# Mutating an antibody against the ribonuclease P protein

The target is the protein component of ribonuclease P from Bacillota, which assists a catalytic RNA in trimming precursor tRNAs. The site is a helical surface with neighbouring loops and strands, where charged side chains mix with aromatic and aliphatic ones.

Target sequence: MKKEYRIKKNEDFQTIIKDKKSVANRKFVIYYKVNDCHLKVGISVSKKLGNAVVRNKTKRQVRMMVHDVFDKTQKMDFIVIVRNKFLESSYKDNIEDLKYLYDKINKRMEK

Starting antibody Fv: VH: QVQLVQSGAEVKKPGASVKVSCKASGYTFTYYWMHWVRQAPGQGLEWMGRIDPDDSNTKYAPRLQDRVTMTRDTSTSTVYMELSSLRSEDTAVYYCARLSWSGTDYWGQGTTVTVSS VL: DVVMTQSPLSLPVTLGQPASISCKSSQILLSKNGVTRLNWFQQRPGQSPRRLIYWASSRASGVPDRFSGSGSGTDFTLKISRVEAEDVGVYYCMQTVQSPYTFGQGTRLEIK

The two are predicted to dock like this:
């Protein structure tokens, strides 16, 4: 996932989370906000999920999933927060659950 | 692998009803809407409606909403489309399709419904 | 209803040459979530349709890169950079910005 599609600054994470628009399942919580640019995605993995090695591996896996699932041209910010059940599940099950939540956001916004 | 398998061809008289099934496999059935699209002989594609298998919420094309009913059975991962008060212009191939917001779609093989007097 | 108008309706193409299909919508296809809800489908003879392009320009998995989509607002184009024999079939644009979802009339691509 290219650098231009990433949210890295903590203040930017907090701005999106403050908007309080989210969806969740056992694997993820996703906050979202409309922007006027293109896709922006931040990934958050709690220290409770593991050490730095586990967290960095988890972030890399989620970036791969986001690359495959999220549309780069979409004018939205997303914060993807990883939950414990992610670590207990296969890549295939996790990406399906990510795609489900992405789809749910898009359906909600059509209303 | 994702697969959508539809019920077999049907021949009906005007005024009858037809119910076409679409059995899904290879993915989480309740995660994706199922759409129905039909194609009259030599003609283009017409969207008929969709069902959300999670809660049975439906949306139908207004042209058909008085005659079409879509249902599902989560225990068999099957979606049904029923069209009533059939007319000759309902002669078509009927497709079920999983049309995700992004990425690859999946279509059933099609079910030919012939309405003749 | 959103009317989708394709041109040309018949497109004979020499093998190896480019092809271009136009699709115009009666309304802007940009949804509230910032996505242009325009799809392109291919239907080969005797087969079910399959999606080539979603969101105006994104290629579905397994679709060759000789297929590309472009456009915004109400004017959209599908291009095939080098037509191959397996590209014969009918191409449809489809909007999913509002119900009922609607297709263009189809463009029949043939090798001359």
């Amino acid at each position: 996932m290219k650098k231009e599609y990433r949210i890295k600054k903590n203040e930017d994470f907090q701005t999106i989370i403050k908007d309080k628009k989210s969806v969740a399942n056992r694997k993820f919580v996703i906050y979202y906000k409309v922007n006027d640019c293109h896709l922006k995605v931040g990934i958050s993995v709690s220290k409770k999920l593991g050490n730095a090695v586990v967290r960095n591996k988890t972030k890399r896996q989620v970036r791969m999933m986001v690359h495959d699932v999220f549309d780069k041209t979409q004018k939205m910010d997303f914060i993807v927060i990883v939950r414990n059940k992610f670590l207990e599940s296969s890549y295939k099950d996790n990406i399906e659950d990510l795609k489900y939540l992405y789809d749910k956001i898009n359906k909600r916004m059509e209303k | 692998q994702v697969q959508l398998v539809q019920s077999g061809a049907e021949v009906k008289k005007p005024g009858a009803s037809v119910k076409v099934s679409c059995k899904a496999s290879g993915y989480t059935f309740t995660y994706y809407w199922m759409h129905w699209v039909r194609q009259a002989p030599g003609q283009g594609l017409e969207w008929m409606g969709r069902i959300d298998p999670d809660d049975s919420n439906t949306k139908y094309a207004p042209r058909l909403q008085d005659r079409v009913t879509m249902t599902r059975d989560t225990s068999t991962s099957t979606v049904y489309m029923e069209l009533s008060s059939l007319r000759s212009e309902d002669t078509a191939v009927y497709y079920c399709a999983r049309l995700s917001w992004s990425g690859t779609d999946y279509w059933g093989q099609g079910t030919t419904v012939t309405v003749s007097s | 209803d959103v009317v989708m108008t394709q041109s040309p309706l018949s497109l004979p193409v020499t093998l190896g040459q480019p092809a271009s299909i136009s699709c115009k919508s009666s309304q802007i296809l940009l949804s509230k979530n910032g996505v242009t809800r325009l799809n392109w489908f291919q239907q080969r003879p005797g087969q079910s349709p399959r999606r080539l392009i979603y969101w105006a320009s994104s290629r579905a998995s397994g679709v060759p890169d000789r297929f590309s989509g472009s456009g915004s607002g109400t004017d959209f184009t599908l291009k095939i950079s080098r037509v191959e024999a397996e590209d014969v079939g009918v191409y449809y644009c489809m909007q999913t910005v509002q119900s009922p979802y609607t297709f263009g009339q189809g463009t029949r691509l043939e090798i001359k």

Every structure and binding effect described here is computed, not measured. Antibody residues are labelled heavy or light and numbered sequentially along each chain. Each candidate is made from, and compared with, the best design so far, called the reference.

## 1. Light Lys32 to Trp

Problem: Light Lys32, in CDR-L1, only grazes target Val34, Met109, Glu110 and Lys111. What does Trp do here?

Solution: The mutation is predicted to weaken binding, and the reference stays. The candidate has no reliable pose, so its contacts are unknown. A rigid indole may be harder to accommodate than flexible Lys.

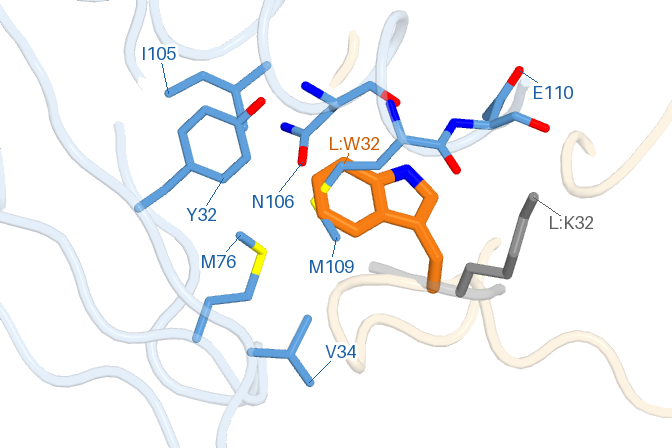
Light Lys32 (gray) to Trp (orange), overlaid on the reference pose, with target residues including Val34, Met109 and Glu110 in blue. Only one of the repeated predictions is pictured each time, with dashes for its possible hydrogen bonds; the text counts only contacts that most of the models share.

## 2. Light Arg37 to Gln and light Tyr101 to Leu

Problem: Light Arg37, in CDR-L1, lies against target Glu110 in a salt bridge, while light Tyr101, in CDR-L3, brushes the same residue. What if they become Gln and Leu, respectively?

Solution: Predicted affinity is lower, and neither mutation is kept. The model cannot place this candidate with confidence. Gln cannot form a salt bridge and Leu has no ring or hydroxyl, so either change could be responsible.

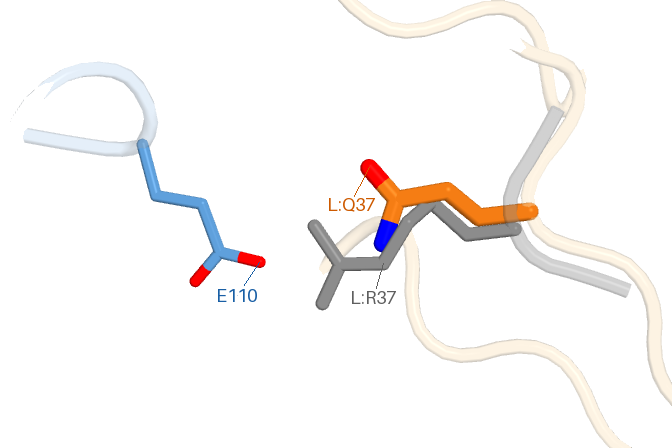
Light Arg37 to Gln, overlaid on the reference pose beside target Glu110.

## 3. Heavy Tyr31 to Glu

Problem: Heavy Tyr31, in CDR-H1, rests against target Glu96, Asp97 and Tyr100 and hydrogen-bonds to Asp97. How does Glu compare?

Solution: This candidate is less likely to bind, by the model, so Tyr stays. No dependable pose emerges. Glu probably sacrifices aromatic packing while bringing negative charge to an already acidic patch.

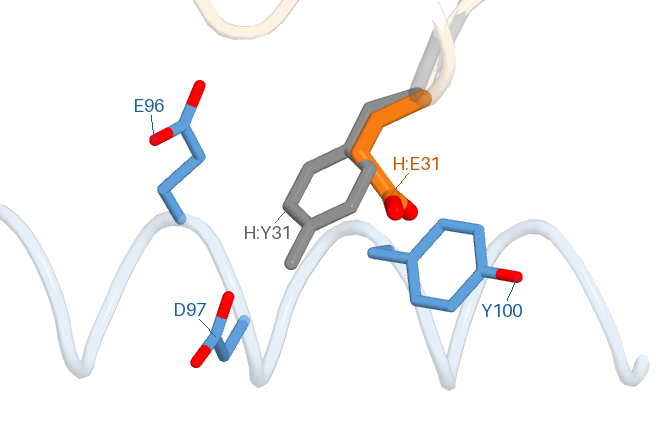
Heavy Tyr31 to Glu, overlaid on the reference pose with target Glu96, Asp97 and Tyr100.

## 4. Heavy Ser100 to Ala

Problem: Heavy Ser100, in CDR-H3, has no consistent contact with the target. What follows from changing it to Ala?

Solution: The mutation is predicted to be tolerated, with about the same binding, and the reference is unchanged. Ala skims target Lys99 and Asp103. The Ser hydroxyl seems to contribute little here.

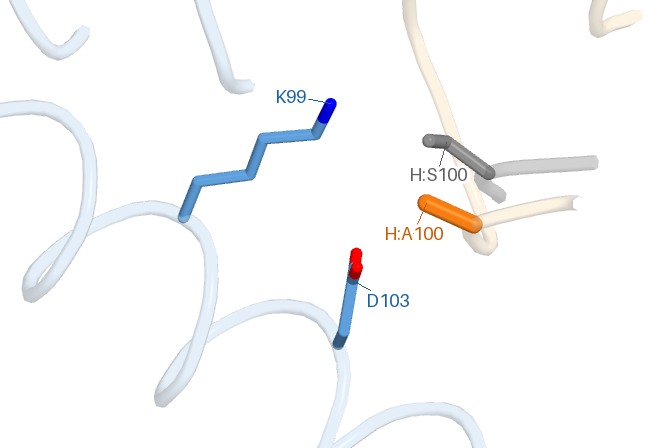
Heavy Ser100 to Ala, near target Lys99 and Asp103.

## 5. Light Tyr101 to Thr

Problem: Light Tyr101 makes only glancing contact with target Glu110. What happens with Thr in its place?

Solution: The candidate is expected to be a weaker binder and is set aside. Its pose is uncertain, and so faint an original contact does not explain the loss. The ring may help support the surrounding loops.

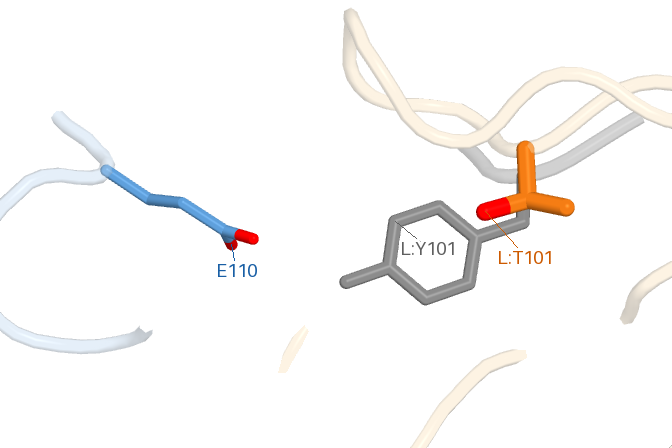
Light Tyr101 to Thr, beside target Glu110.

## 6. Light Arg37 to Phe

Problem: Light Arg37 forms its salt bridge with target Glu110. What is the effect of Phe, an uncharged aromatic residue?

Solution: Predicted affinity is much higher, and this candidate becomes the reference. Phe settles against target Met109, and the interface rearranges. Heavy Tyr32 now meets target Asp103, while light Asn33 and light Val97 form backbone-to-backbone hydrogen bonds with target Lys75 and Lys111, respectively. Heavy Trp101 loses its packing with target Asp103, and light Asn33 its bonds to target Gln74 and Asn106. A flat ring against methionine probably seats the loop better than the salt bridge does.

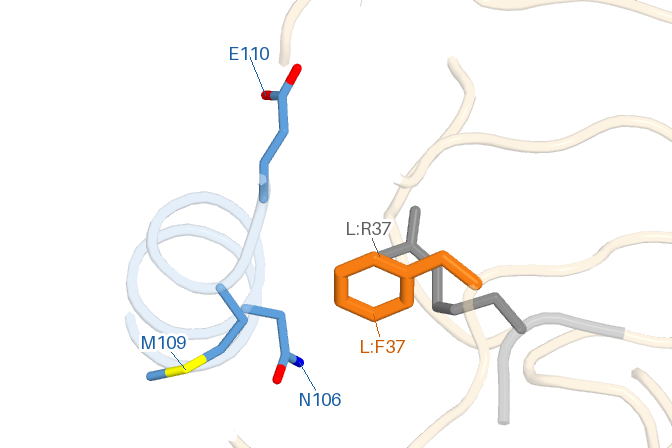
Light Arg37 to Phe, with target Asn106, Met109 and Glu110.

## 7. Heavy Tyr27 to His and heavy Ser100 to Lys

Problem: Heavy Tyr27, in CDR-H1, just reaches target Glu96, and heavy Ser100 now grazes target Asp103. How do His and Lys, respectively, fare?

Solution: Together they are predicted to be severely damaging and are dropped. There is no trustworthy pose to inspect. Long, charged Lys may crowd CDR-H3, or His may unsettle CDR-H1, but their effects cannot be separated.

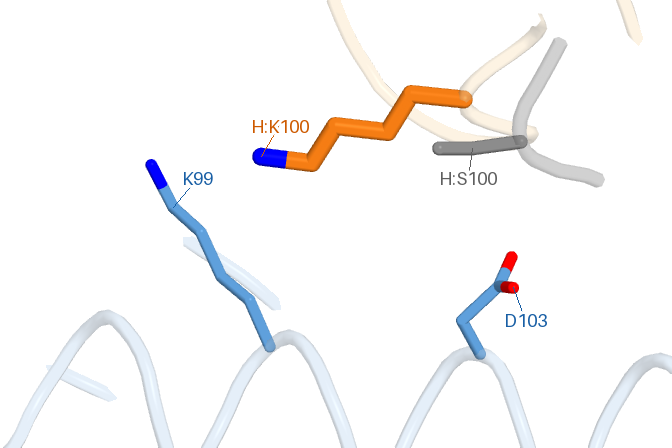
Heavy Ser100 to Lys, overlaid on the reference pose with target Lys99 and Asp103.

## 8. Light Ser58 to Lys

Problem: Light Ser58, in CDR-L2, hydrogen-bonds to target Asp71. What does Lys change?

Solution: It is predicted to strengthen binding and joins light Phe37 in the reference. The hydrogen bond gives way to a salt bridge with target Asp71. Elsewhere, heavy Ser102 gains packing against target Tyr102 and hydrogen bonds to target Asp103. The likely benefit is a flexible positive side chain pairing with an acidic loop residue.

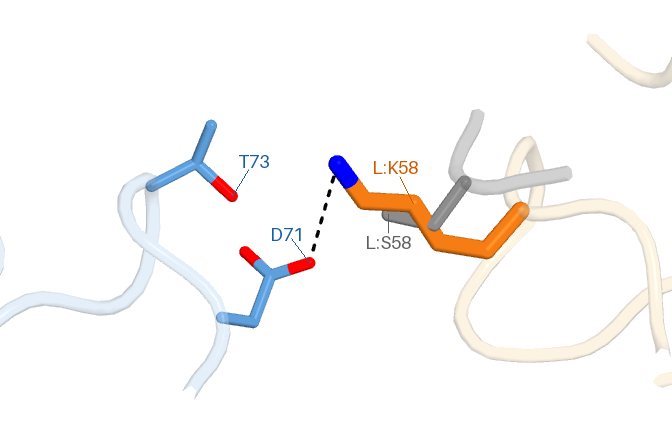
Light Ser58 to Lys, with target Asp71 and Thr73.

## 9. Heavy Ser100 to Arg

Problem: Heavy Ser100 lies at the edge of contact with target Asp103. How does Arg perform there?

Solution: By the model, this candidate is far less likely to bind, so the reference holds. Arg only brushes target Lys99 and Asp103, forming no salt bridge, and heavy Ser102 loses its hold on target Tyr102 and Asp103. The long side chain may displace CDR-H3 without finding a partner for its charge.

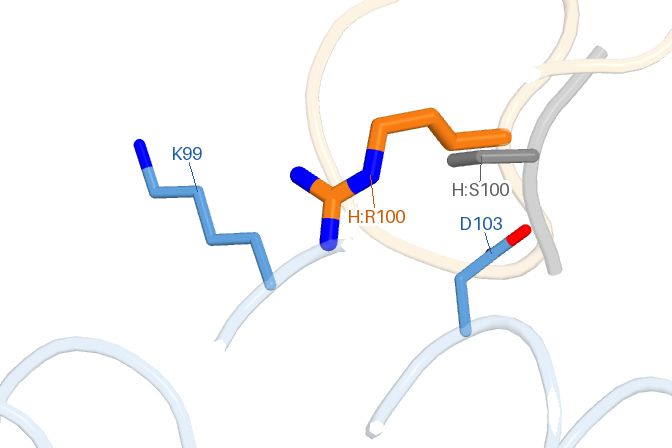
Heavy Ser100 to Arg, near target Lys99 and Asp103.

## 10. Light Phe37 to Ile

Problem: Light Phe37 sits against target Met109. What results from Ile, another hydrophobic residue?

Solution: The mutation is predicted to weaken binding greatly, and Phe is retained. Ile makes no lasting target contact. Light Ser31 gains packing, and light Lys32 a backbone hydrogen bond, with target Met109, but heavy Ser102 lets go of target Tyr102 and Asp103. Hydrophobicity alone seems insufficient without the ring's reach and flat face.

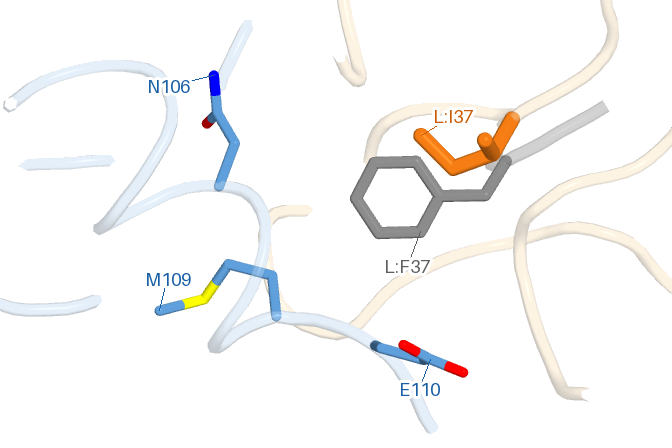
Light Phe37 to Ile, with target Asn106, Met109 and Glu110.

## 11. Heavy Tyr32 to Ser

Problem: Heavy Tyr32, in CDR-H1, leans on target Tyr100 and Asp103. What if it becomes Ser?

Solution: Lower affinity is predicted, leaving the reference as it is. Ser merely skims target Lys107, and heavy Ser102 loses its packing and hydrogen bonds. Ser is probably too short to cover the helix as the ring does.

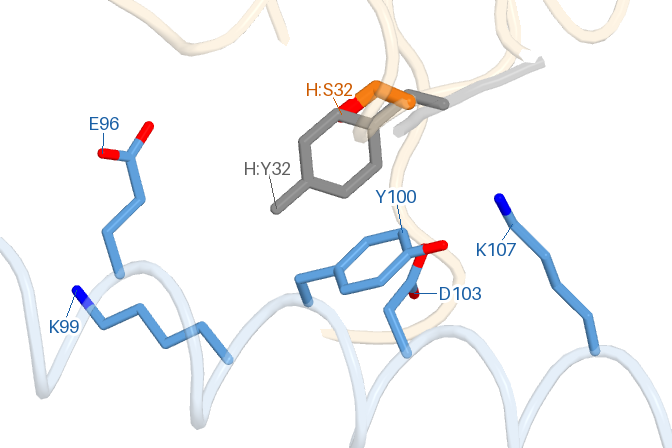
Heavy Tyr32 to Ser, with target Tyr100, Asp103 and Lys107.

## 12. Light Trp55 to Leu

Problem: Light Trp55, in CDR-L2, contacts target Asp71 and Asn106. How does Leu compare?

Solution: A much weaker binder is expected, so Trp stays. Leu keeps the contact with target Asp71 but not Asn106, and heavy Tyr32 and heavy Ser102 lose their packing against the helix. The broad indole appears to span the target's loop and helix in a way Leu cannot.

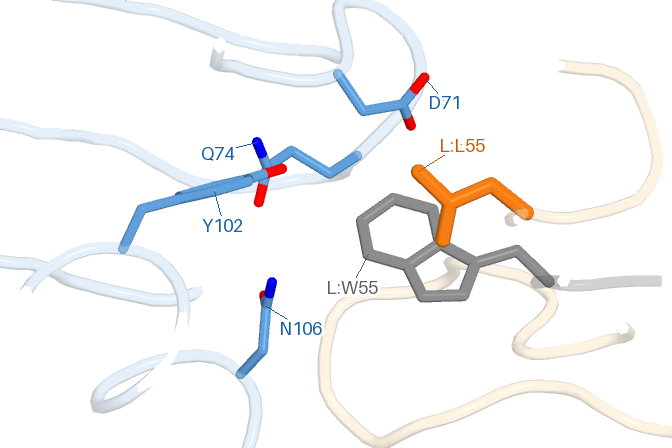
Light Trp55 to Leu, with target Asp71, Gln74, Tyr102 and Asn106.

## 13. Light Lys32 to Tyr and light Asn33 to Glu

Problem: Light Lys32 rests on target Met109. Light Asn33 touches target Met76 and Met109 and shares a backbone hydrogen bond with target Lys75. What happens when they become Tyr and Glu, respectively?

Solution: The pair is predicted to be highly damaging and is discarded. The binding geometry is unresolved. A ring at light position 32 may fit poorly, as suspected for Trp, while Glu would put charge beside the target's methionines. Neither cause is isolated.

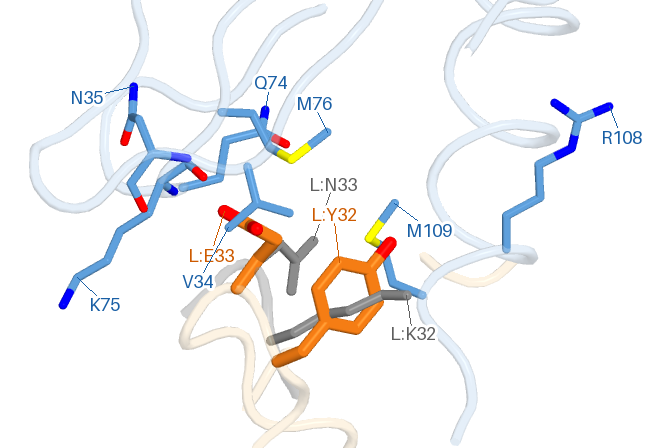
Light Lys32 to Tyr and light Asn33 to Glu, overlaid on the reference pose with target Lys75, Met76 and Met109.

## 14. Heavy Trp33 to Phe and light Gln98 to Ile

Problem: Heavy Trp33, in CDR-H1, lies along target Lys107, and light Gln98, in CDR-L3, grazes target Glu110 and Lys111. What do Phe and Ile, respectively, do?

Solution: Predicted affinity is far lower, and the reference stands. Phe still meets target Lys107, Ile rests against target Lys111, and light Trp55 gains contact with target Tyr102. However, heavy Tyr32 loses its packing with target Asp103, and heavy Ser102 its backbone bond there and its packing with target Tyr102. Either mutation might shift how the heavy chain sits.

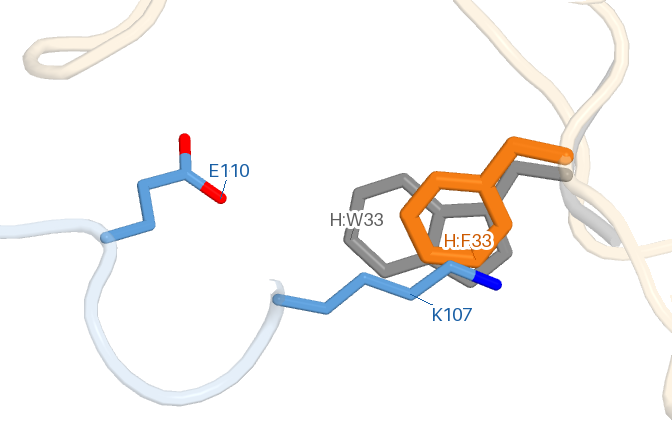
Heavy Trp33 to Phe, with target Lys107 and Glu110.

## 15. Heavy Ser100 to Val and light Ser31 to Ala

Problem: Heavy Ser100 faintly contacts target Asp103, and light Ser31, in CDR-L1, hydrogen-bonds to the backbone of target Met109. What if they become Val and Ala, respectively?

Solution: The combination is predicted to be advantageous, and both mutations enter the reference. Val fits against target Asp103 and Ala against target Met109, whose backbone now bonds to that of light Lys32. Heavy Ser102 gives up its packing and hydrogen bonds, suggesting that these are dispensable. Compact nonpolar groups may allow a closer fit, though neither mutation can be credited alone.

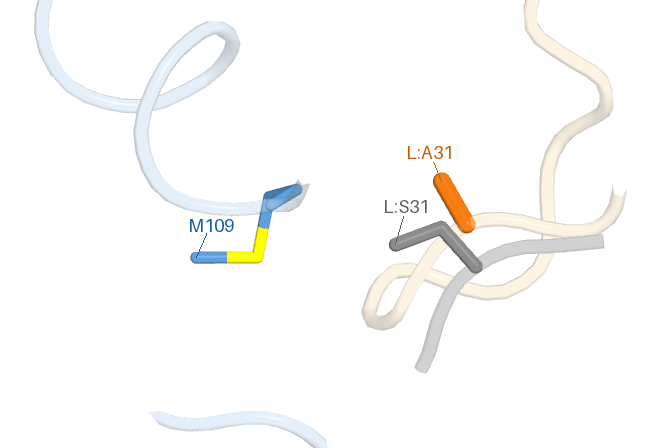
Light Ser31 to Ala, beside target Met109.

## 16. Light Lys32 to His and light Gly34 to Asp

Problem: Light Lys32 holds target Met109 through packing and a backbone hydrogen bond, while nearby light Gly34 brushes target Lys75. How do His and Asp, respectively, fare?

Solution: The model finds this candidate much less likely to bind, and it is not kept. His preserves the contacts with target Met109 and adds target Lys111, while Asp forms a salt bridge with target Lys75. These contacts do not explain the result. The loop may need glycine's backbone freedom, or may accommodate the His ring poorly.

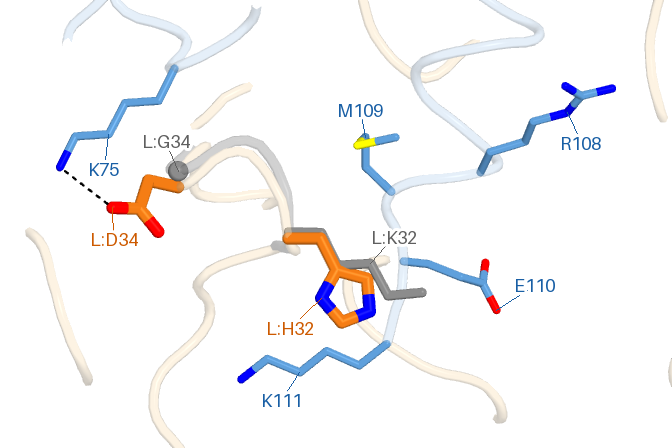
Light Lys32 to His and light Gly34 to Asp, with target Lys75, Met109 and Lys111.

## 17. Heavy Tyr32 to Lys and heavy Ser102 to Trp

Problem: Heavy Tyr32 covers target Tyr100 and Asp103, and heavy Ser102, in CDR-H3, now only skims target Tyr102, Asp103 and Asn106. What follows from Lys and Trp, respectively?

Solution: They are predicted to weaken binding sharply, so the reference remains. Trp reaches target Val69, Lys99 and Tyr102 and hydrogen-bonds to target Asp103, but Lys scarcely meets target Asp103 and Lys107. Heavy Tyr31 loses packing with target Asp97, as does heavy Trp101 with target Asn106. Losing the Tyr ring, adding bulk to CDR-H3, or both may outweigh the new contacts.

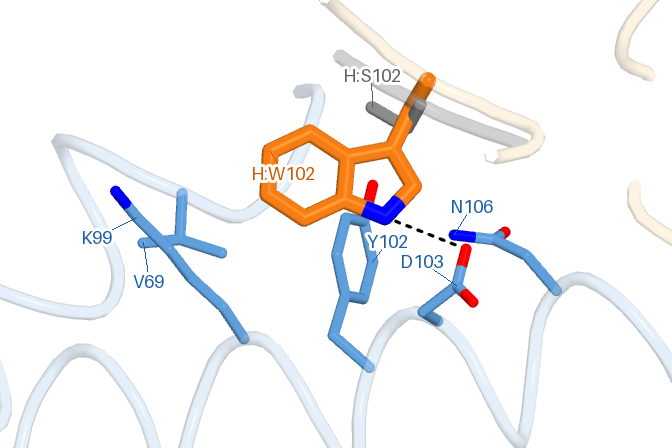
Heavy Ser102 to Trp, with target Val69, Lys99, Tyr102 and Asp103.

## 18. Heavy Ser102 to Thr

Problem: Heavy Ser102 sits loosely beside target Tyr102, Asp103 and Asn106. What is the effect of Thr?

Solution: Predicted affinity is essentially unchanged, and the reference keeps Ser. Thr just reaches target Tyr102 and Asn106. Its extra methyl group apparently fits without adding useful packing.

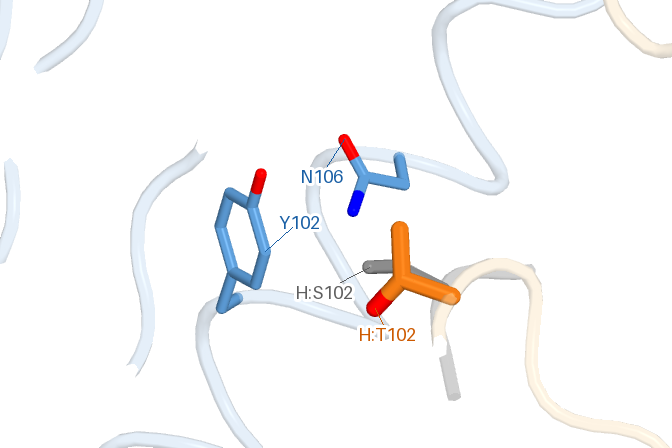
Heavy Ser102 to Thr, with target Tyr102 and Asn106.

## The resulting design

The best design is candidate 15, which is expected to be a much stronger binder than the start and has a confidently modelled interface. It carries light Ser31 to Ala, light Arg37 to Phe, light Ser58 to Lys and heavy Ser100 to Val.

Final sequence: VH: QVQLVQSGAEVKKPGASVKVSCKASGYTFTYYWMHWVRQAPGQGLEWMGRIDPDDSNTKYAPRLQDRVTMTRDTSTSTVYMELSSLRSEDTAVYYCARLVWSGTDYWGQGTTVTVSS VL: DVVMTQSPLSLPVTLGQPASISCKSSQILLAKNGVTFLNWFQQRPGQSPRRLIYWASKRASGVPDRFSGSGSGTDFTLKISRVEAEDVGVYYCMQTVQSPYTFGQGTRLEIK

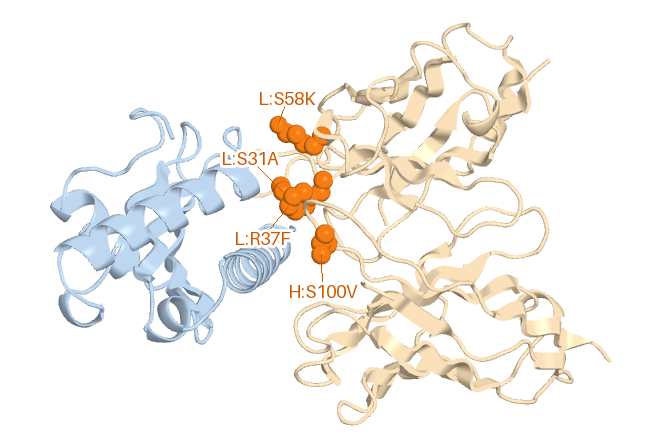
The whole final complex, with the target pale blue, the antibody pale orange and side chains that differ from the start as orange spheres.

## What this target wants from a binder

The predictions favor aromatic side chains along the target's helix. Heavy Tyr31 and Tyr32 cover target Asp97, Tyr100 and Asp103, light Trp55 spans target Asp71 and Asn106, and light Phe37 meets target Met109. Heavy Trp33 and Trp101 lie against target Lys107, although neither is tested alone. Light Tyr101, which ends up hydrogen-bonded to target Glu110, is also worth keeping.

Between these rings, the model prefers compact residues: Val at heavy position 100 together with Ala at light position 31, and Ser or Thr at heavy position 102. It favors Lys at light position 58, where the charge pairs with target Asp71. Backbone hydrogen bonds from the light loops to target Lys75, Met109 and Lys111 complete the interface.

The predictions argue against shrinking the contacting aromatics, placing an acid opposite target Glu96 and Asp97, or putting a long basic residue at heavy position 100. They also favor leaving light Lys32, Asn33 and Gly34 intact, since every candidate with a ring at light position 32 has lower predicted affinity, even the one that gains a salt bridge nearby.